# Side-chain replacements in a minibinder against TON_1314

Target, the UPF0173 metal-dependent hydrolase TON_1314 of Thermococcus onnurineus: MVKVRFLGHAAFEIVGSKRILIDPFLTGNPAAAAKPEELEADLILITHAHGDHIGDAVEIAKRTGAKIVAMYDIANYLVENNPGITTIGMNYGPTEVDGVKIVQVPAWHSSSDGKYSIGNACGYVIELDGVKIYHAGDTFVFKDMELLNELYGPIDLALLPIGGHFTMGPKEAAKAVELLKPRKVVPMHYNTWPPIAADPEEFKKLVGDKAEVIILKPGEILEL

Starting minibinder, 63 residues: QPLTEKERRSLERASRMFRRAIKKALADGNRFAARQLLDIFRKGFGYSEEGQAVYRRLEELFQ

Folding the sequences together gives this model.
């Protein structure tokens, strides 16, 4: 059994034989469902260098000993600025860490520390205890999303941004569902701030019967 | 483009919270965390003139 908890914005906790956090932005997140000190992790996955995704990853890693998986240049940036953390730098492609299969996949987004470009944005396809989860990070829709299903599918759960402005809105994300063919989809990265306002029910209607859309409130858990 | 009352209250709460968090990070010598917090504020609230003004005041904490 794998439990997926929405922590707000793009932050997720995935728990099975390992504890995985993705983009653990909690401090300063108006939608946060947990404090950093409440979270345990074996692995922390970061999709890109923006502060609303890196979030509290370094603090949590220092306390828990979790390994931070990130794009190569982001991983190097993190360890240079925060000695004593453990990072695993990937540069698009598959790996396996402590029995967790991880594929770092493309995302069409910028990645920066707010001043300088740092690495590239990515998403992740994770297989934990036979459950396959895609976290898109921040991205637009792109045709090559169909390859994720072809190579690594069927995808049990897709976590897709729908906020627009910086990422896909509902229309683009519904197209991504057509390409990814996931069993279930949870919208994310919306309503955190006014520029990314979106109606998750509009997204659900656009998806129709192509996948089961599950609208999670921050703090809610989906069991897979 | 005037802020709604809800948006104005949200900006005021965020301004106080981010100011405290950035000051704490800087006092701890954690300039990395402080800059991340500043970037987060800009993304969420930089869409308005009032938010931009708060951003500039927060940026001054790095002086």
């Amino acid at each position: 059994m794998v439990k997926v908890r929405f922590l707000g914005h793009a932050a997720f906790e995935i728990v099975g034989s390992k504890r995985i956090l993705i983009d653990p932005f909690l401090t300063g997140n108006p939608a946060a469902a947990a404090k950093p000190e409440e979270l345990e992790a074996d692995l922390i996955l970061i999709t890109h260098a923006h502060g609303d995704h890196i979030g509290d990853a370094v603090e949590i890693a220092k306390r828990t000993g979790a390994k931070i998986v990130a794009m190569y240049d982001i991983a190097n940036y993190l360890v240079e600025n925060n000695p004593g953390i453990t990072t695993i730098g990937m540069n698009y492609g598959p790996t396996e860490v402590d029995g967790v299969k991880i594929v770092q996949v493309p995302a069409w987004h910028s990645s920066s520390d707010g001043k300088y470009s740092i690495g590239n944005a990515c998403g992740y396809v994770i297989e934990l205890d036979g459950v396959k989860i895609y976290h898109a990070g921040d991205t637009f829709v792109f045709k090559d999303m169909e390859l994720l299903n072809e190579l690594y599918g069927p995808i049990d759960l897709a976590l897709l941004p729908i906020g627009g402005h910086f990422t896909m809105g509902p229309k683009e994300a519904a197209k991504a569902v057509e390409l990814l063919k996931p069993r279930k989809v949870v919208p994310m990265h919306y309503n955190t701030w006014p520029p990314i306002a979106a109606d998750p029910e509009e997204f659900k209607k656009l998806v129709g019967d192509k996948a089961e859309v599950i609208i999670l409130k921050p703090g809610e858990i989906l069991e897979l | 483009q005037p802020l709604t009352e809800k948006e104005r209250r949200s900006l005021e709460r965020a301004s106080r919270m981010f100011r405290r968090a950035i000051k704490k990070a800087l006092a701890d010598g954690n300039r990395f965390a402080a800059r991340q917090l500043l970037d987060i504020f800009r993304k969420g609230f930089g869409y308005s003139e009032e938010g931009q003004a708060v951003y500039r005041r927060l940026e001054e904490l790095f002086q």

The site consisted mostly of target loops, which presented acidic residues (Asp52, Asp113, Asp138) alongside nonpolar ones (Phe25, Phe166, Trp193, Pro194, Pro195, Ile196). A target helix contributed Tyr77, Leu78 and Asn81. The binder engaged the site mainly through its second helix, with further contacts from its first helix and from Tyr47 in a loop.

All structures and binding effects described here came from computation, not experiment. Each round compared a variant with the baseline, the best design up to that point.

## The second helix and the adjoining loop

Round 1 put serine in place of binder Asp39 and gave a predicted gain. The aspartate had hydrogen-bonded to the backbone of target Gly51 and rested against Gly114, whereas serine only grazed these residues and Asp113. Removing a negative charge near target Asp113 may have outweighed the lost hydrogen bond. Ser39 entered the baseline.

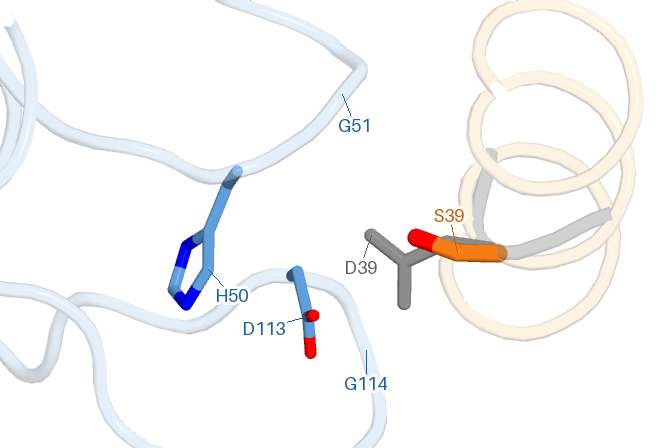
Serine (orange) in place of binder Asp39 (gray), with target His50, Gly51, Asp113 and Gly114 in blue. The close-ups each come from a single predicted structure, whose polar contacts are dashed; the discussion ignores those that don't recur across predictions.

Round 2 combined leucine in place of binder Phe32 with methionine in place of Lys43, and the result was a predicted loss. Phenylalanine had lain against target Tyr77, Leu78 and Asn81, of which leucine kept only Asn81. Methionine touched target Asp52, Phe166 and Trp193 but could not form the lysine's salt bridges to Asp52 and Asp138. Either replacement could have been costly, and neither was kept.

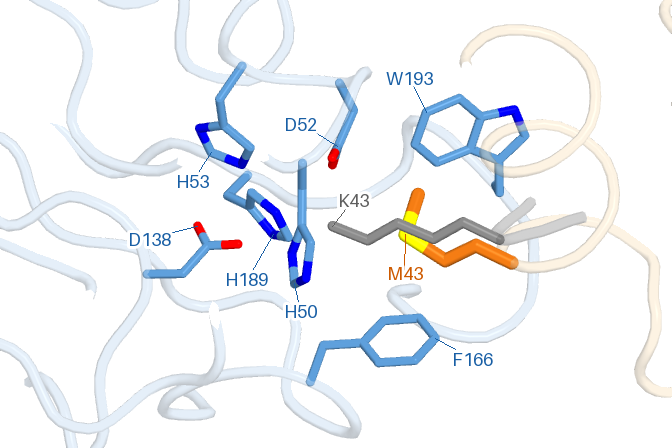
Methionine in place of binder Lys43, with target residues including Asp52, Asp138, Phe166 and Trp193.

In round 3, methionine in place of binder Lys43, tested alone, produced a predicted loss. Methionine stayed against target Asp52 and Phe166 and reached His50, but the salt bridges were gone. New contacts elsewhere, including a hydrogen bond from binder Asn30 to target Glu59, did not compensate. This acidic patch appeared to favor a positive charge over a neutral chain of similar length, and Lys43 stayed.

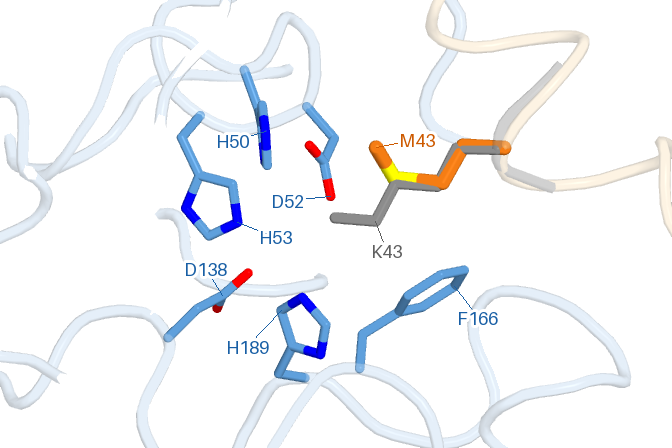
Methionine in place of binder Lys43, with target residues including His50, Asp52, Asp138 and Phe166.

Serine in place of binder Phe32, together with isoleucine in place of Phe45, led to a large predicted loss in round 4. The baseline had set Phe32 against target Tyr77, Leu78 and Asn81, and Phe45 against target Trp193. Without these rings the binder could not be placed reliably, so its new contacts were unknown and the loss could not be divided between the replacements. Both were discarded.

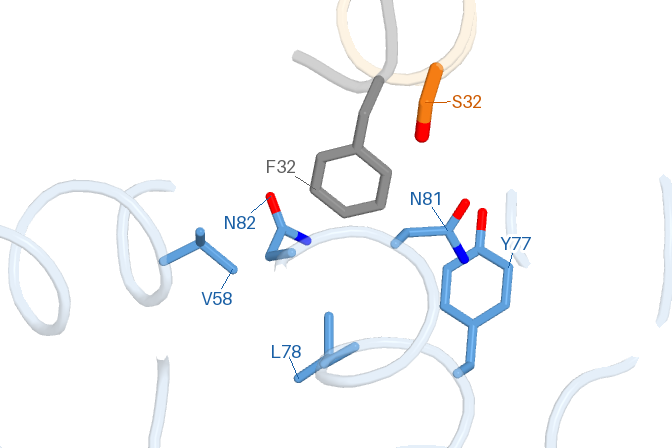
Serine in place of binder Phe32, with target Val58, Tyr77, Leu78, Asn81 and Asn82.

Round 5 tested asparagine in place of binder Tyr47 and returned a predicted loss. The tyrosine had rested on target Pro194 and Pro195, and the variant yielded no dependable model of the complex. Aromatic rings often pair well with prolines, so a small polar amide may have been a poor substitute. Tyr47 was retained.

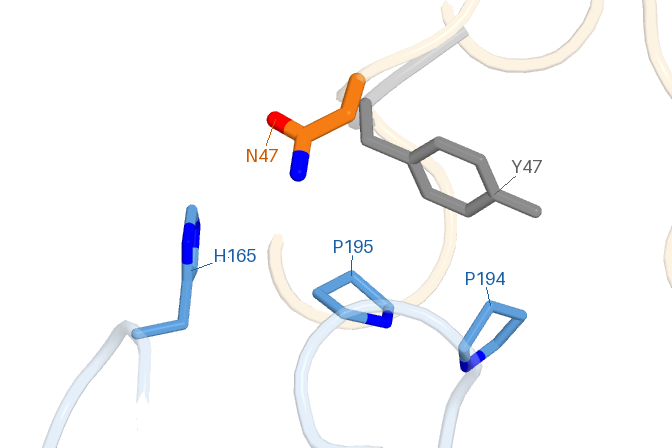
Asparagine in place of binder Tyr47, with target His165, Pro194 and Pro195.

## The middle of the second helix

With threonine in place of binder Leu37, round 6 showed a predicted loss. Leucine had only brushed target Thr27, and threonine made no lasting contact with the target, so the contacts explained little. One possibility was that threonine, which is less suited to helices, disturbed the binder's own structure. The baseline kept Leu37.

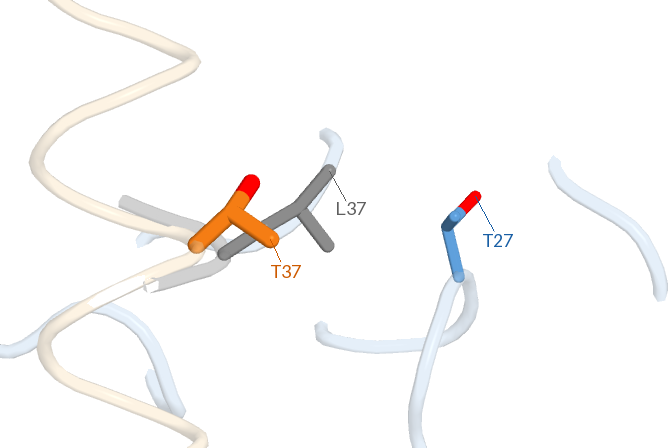
Threonine in place of binder Leu37, with target Thr27.

Round 7 introduced leucine in place of binder Gln36 and valine in place of Ile40, for a predicted gain. Leucine kept the glutamine's contact with target Gly51 and added Ile54, a suitable nonpolar partner. Valine, one helical turn along, retained the isoleucine's contacts with target Phe25, Gly51 and Trp193 and also met Asp52. The pair may have seated the helix more snugly, although their separate contributions were not resolved. Both were carried forward.

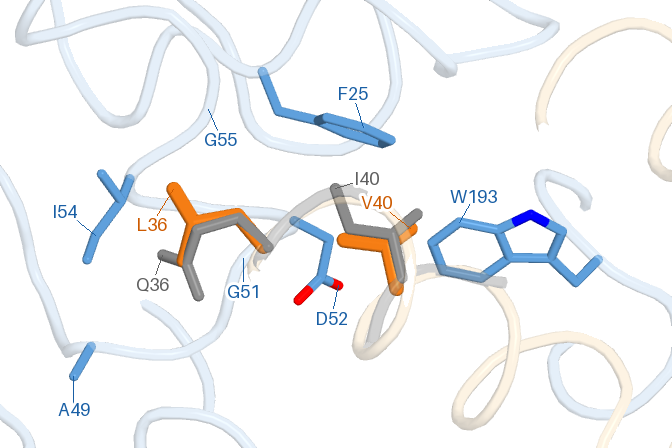
Leucine in place of binder Gln36 and valine in place of Ile40, with target residues including Phe25, Gly51, Asp52, Ile54 and Trp193.

In round 8, threonine in place of binder Ser39 brought a slight predicted gain. Serine had lightly touched target Gly51 and Gly114 in this baseline, and threonine extended that marginal contact to Asp113. Its extra methyl group perhaps filled a little space while leaving the position uncharged. Thr39 joined the baseline.

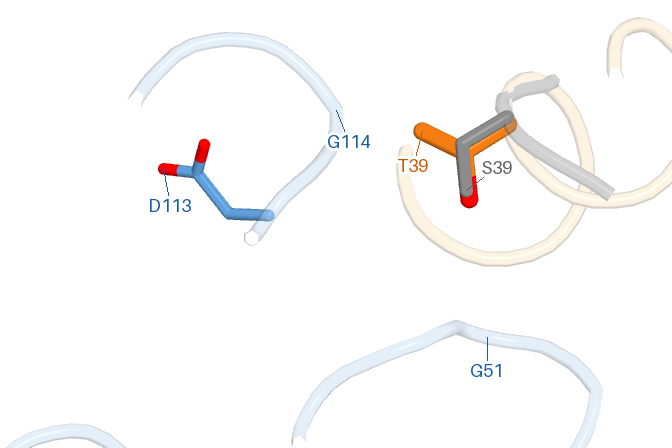
Threonine in place of binder Ser39, with target Gly51, Asp113 and Gly114.

## Around the target's Trp193 loop

Valine in place of binder Glu7 left predicted binding essentially unchanged in round 9. Either side chain, projecting from the first helix, lay against target Pro194, which suggested that this contact did not depend on charge. Contacts from binder Lys43 to target Trp193 and from binder Tyr47 to target Pro194 lapsed without evident cost. Glu7 remained.

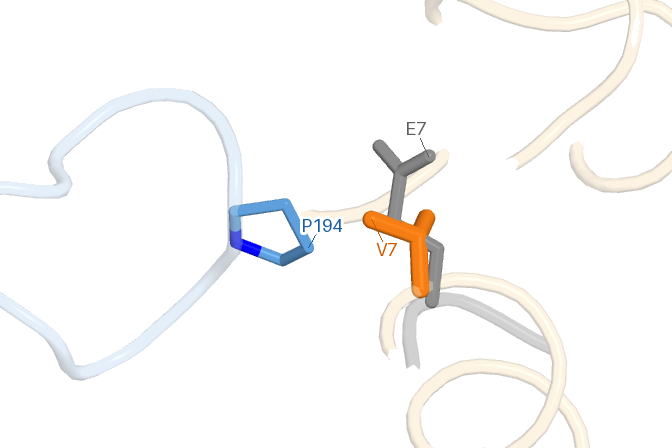
Valine in place of binder Glu7, with target Pro194.

Round 10 put tyrosine in place of binder Gly44, and the predicted gain was large. Glycine, lacking a side chain, had merely skimmed target Trp193, Pro194 and Pro195. Tyrosine hydrogen-bonded to target Asp52 and His189 and fitted against Asp52, Phe166, Trp193 and Ile196. It probably occupied vacant space, with its ring matching the nonpolar walls and its hydroxyl serving the polar groups.

Elsewhere, binder Ser10 and Phe18 picked up contacts with target Pro194 and Trp193, respectively, while binder Tyr47 lost Pro194 and binder Lys43 lost Trp193. Tyr44 was adopted.

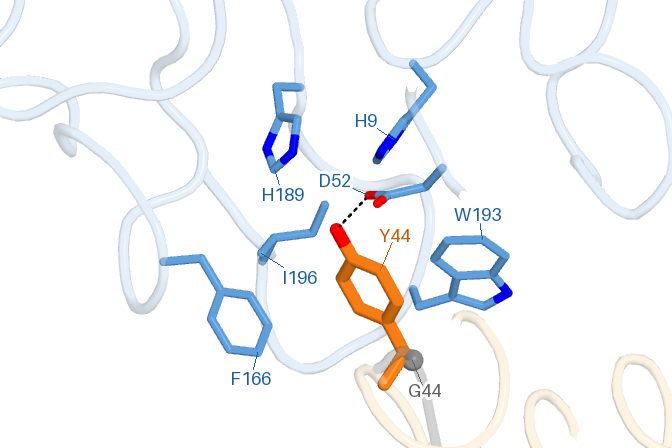
Tyrosine in place of binder Gly44, with target His9, Asp52, Phe166, His189, Trp193 and Ile196.

In round 11, tryptophan in place of binder Tyr47 made no appreciable difference to the prediction. Tyrosine had rested on target Pro195, which the larger ring only grazed. Taken with the asparagine result on an earlier baseline, this suggested that aromatic character mattered more than the exact ring. The baseline was left as it stood.

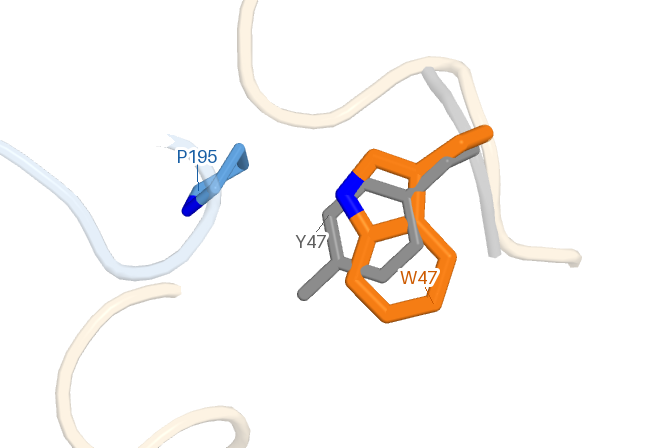
Tryptophan in place of binder Tyr47, with target Pro195.

## Along the binding face of the second helix

Round 12 examined serine in place of binder Phe32 on its own and gave a predicted loss. The ring had covered target Tyr77, Leu78, Asn81 and Asn82, whereas serine found no stable partner. Nearby, binder Asn30, Leu36 and Leu37 lost their respective contacts with target Glu59, Ile54 and Thr27. Phe32, which was kept, therefore seemed to anchor this end of the helix, consistent with the earlier variants that lacked it.

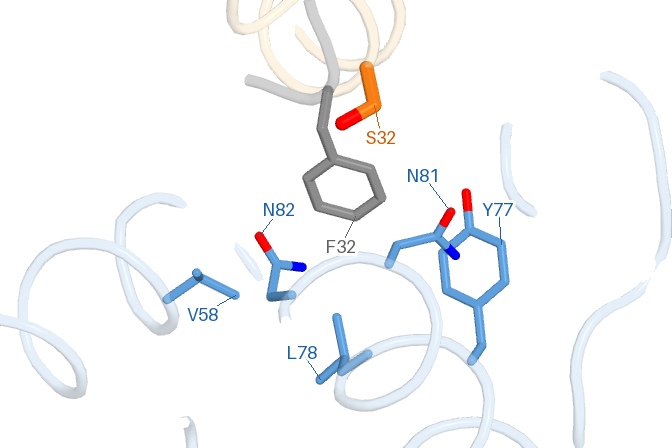
Serine in place of binder Phe32, shown with target Val58, Tyr77, Leu78, Asn81 and Asn82.

Aspartate in place of binder Thr39 and histidine in place of Tyr44 together caused a predicted loss in round 13. Histidine still touched target Asp52 and Trp193 but lacked the tyrosine's hydrogen bonds and its contacts with Phe166 and Ile196. Aspartate lay against target Gly114 and returned a negative charge to the vicinity of Asp113. Both the shorter reach and the charge could have contributed, and neither replacement was retained.

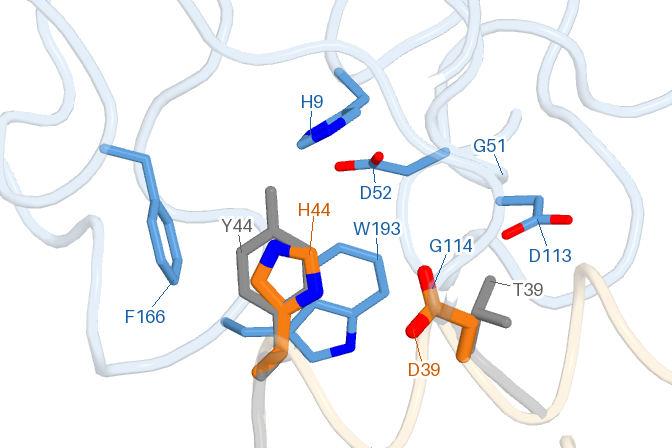
Aspartate in place of binder Thr39 and histidine in place of Tyr44, with target residues including Asp52, Asp113, Gly114, Phe166 and Trp193.

For leucine in place of binder Val40, in round 14, the outcome was a predicted loss. Leucine kept the valine's contacts with target Phe25 and Asp52 but not those with Gly51 and Trp193. Binder Phe32, Leu37 and Lys43 also lost packing against target Asn82, Thr27 and Asp52, respectively. The longer, differently branched side chain may have shifted the helix out of a close fit. Val40 stayed.

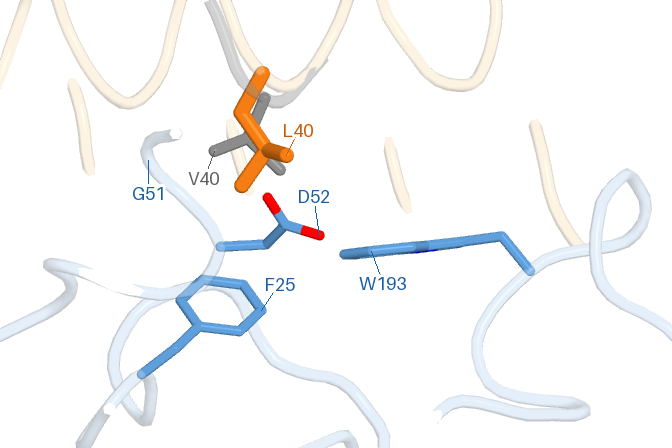
Leucine in place of binder Val40, with target Phe25, Gly51, Asp52 and Trp193.

## The interface as a whole

The best design was the baseline established in round 10, which differed from the start by carrying Leu36, Thr39, Val40 and Tyr44. It showed a large predicted gain over the starting binder, and its interface was modelled with confidence.

Final minibinder: QPLTEKERRSLERASRMFRRAIKKALADGNRFAARLLLTVFRKYFGYSEEGQAVYRRLEELFQ

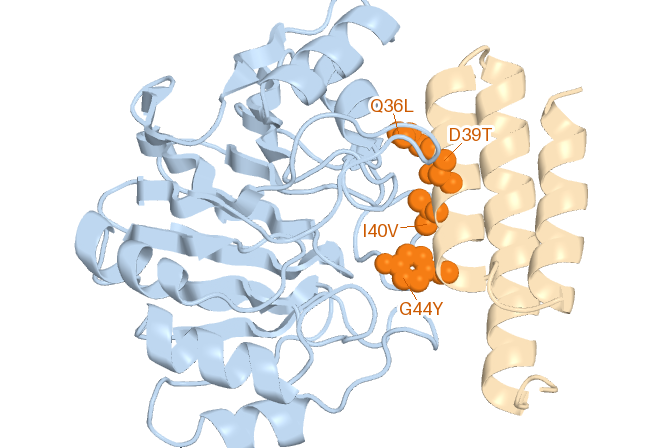
The final complex, with the target in pale blue, the binder in pale orange and the side chains that differ from the start as orange spheres.

The predictions favored an interface carried by the binder's second helix. Tyrosine at position 44 gave the largest predicted gain, apparently by combining packing against target Phe166, Trp193 and Ile196 with hydrogen bonds to Asp52 and His189. Also favored were a positive lysine at 43 beside target Asp52, and phenylalanine at 32 against target Tyr77 and Leu78. Between them, the preferred arrangement paired nonpolar leucine at 36 with compact valine at 40, kept leucine at 37, and placed a small neutral residue at 39. Beyond that helix, position 47 accepted tyrosine or tryptophan, and position 7 glutamate or valine. Binder Phe45 lay against target Trp193, but its contribution was never isolated.

The predictions argued against a binder with aspartate at 39, neutral methionine at 43, the longer leucine at 40, threonine at 37, or small polar side chains in place of the aromatic rings at 32 and 47.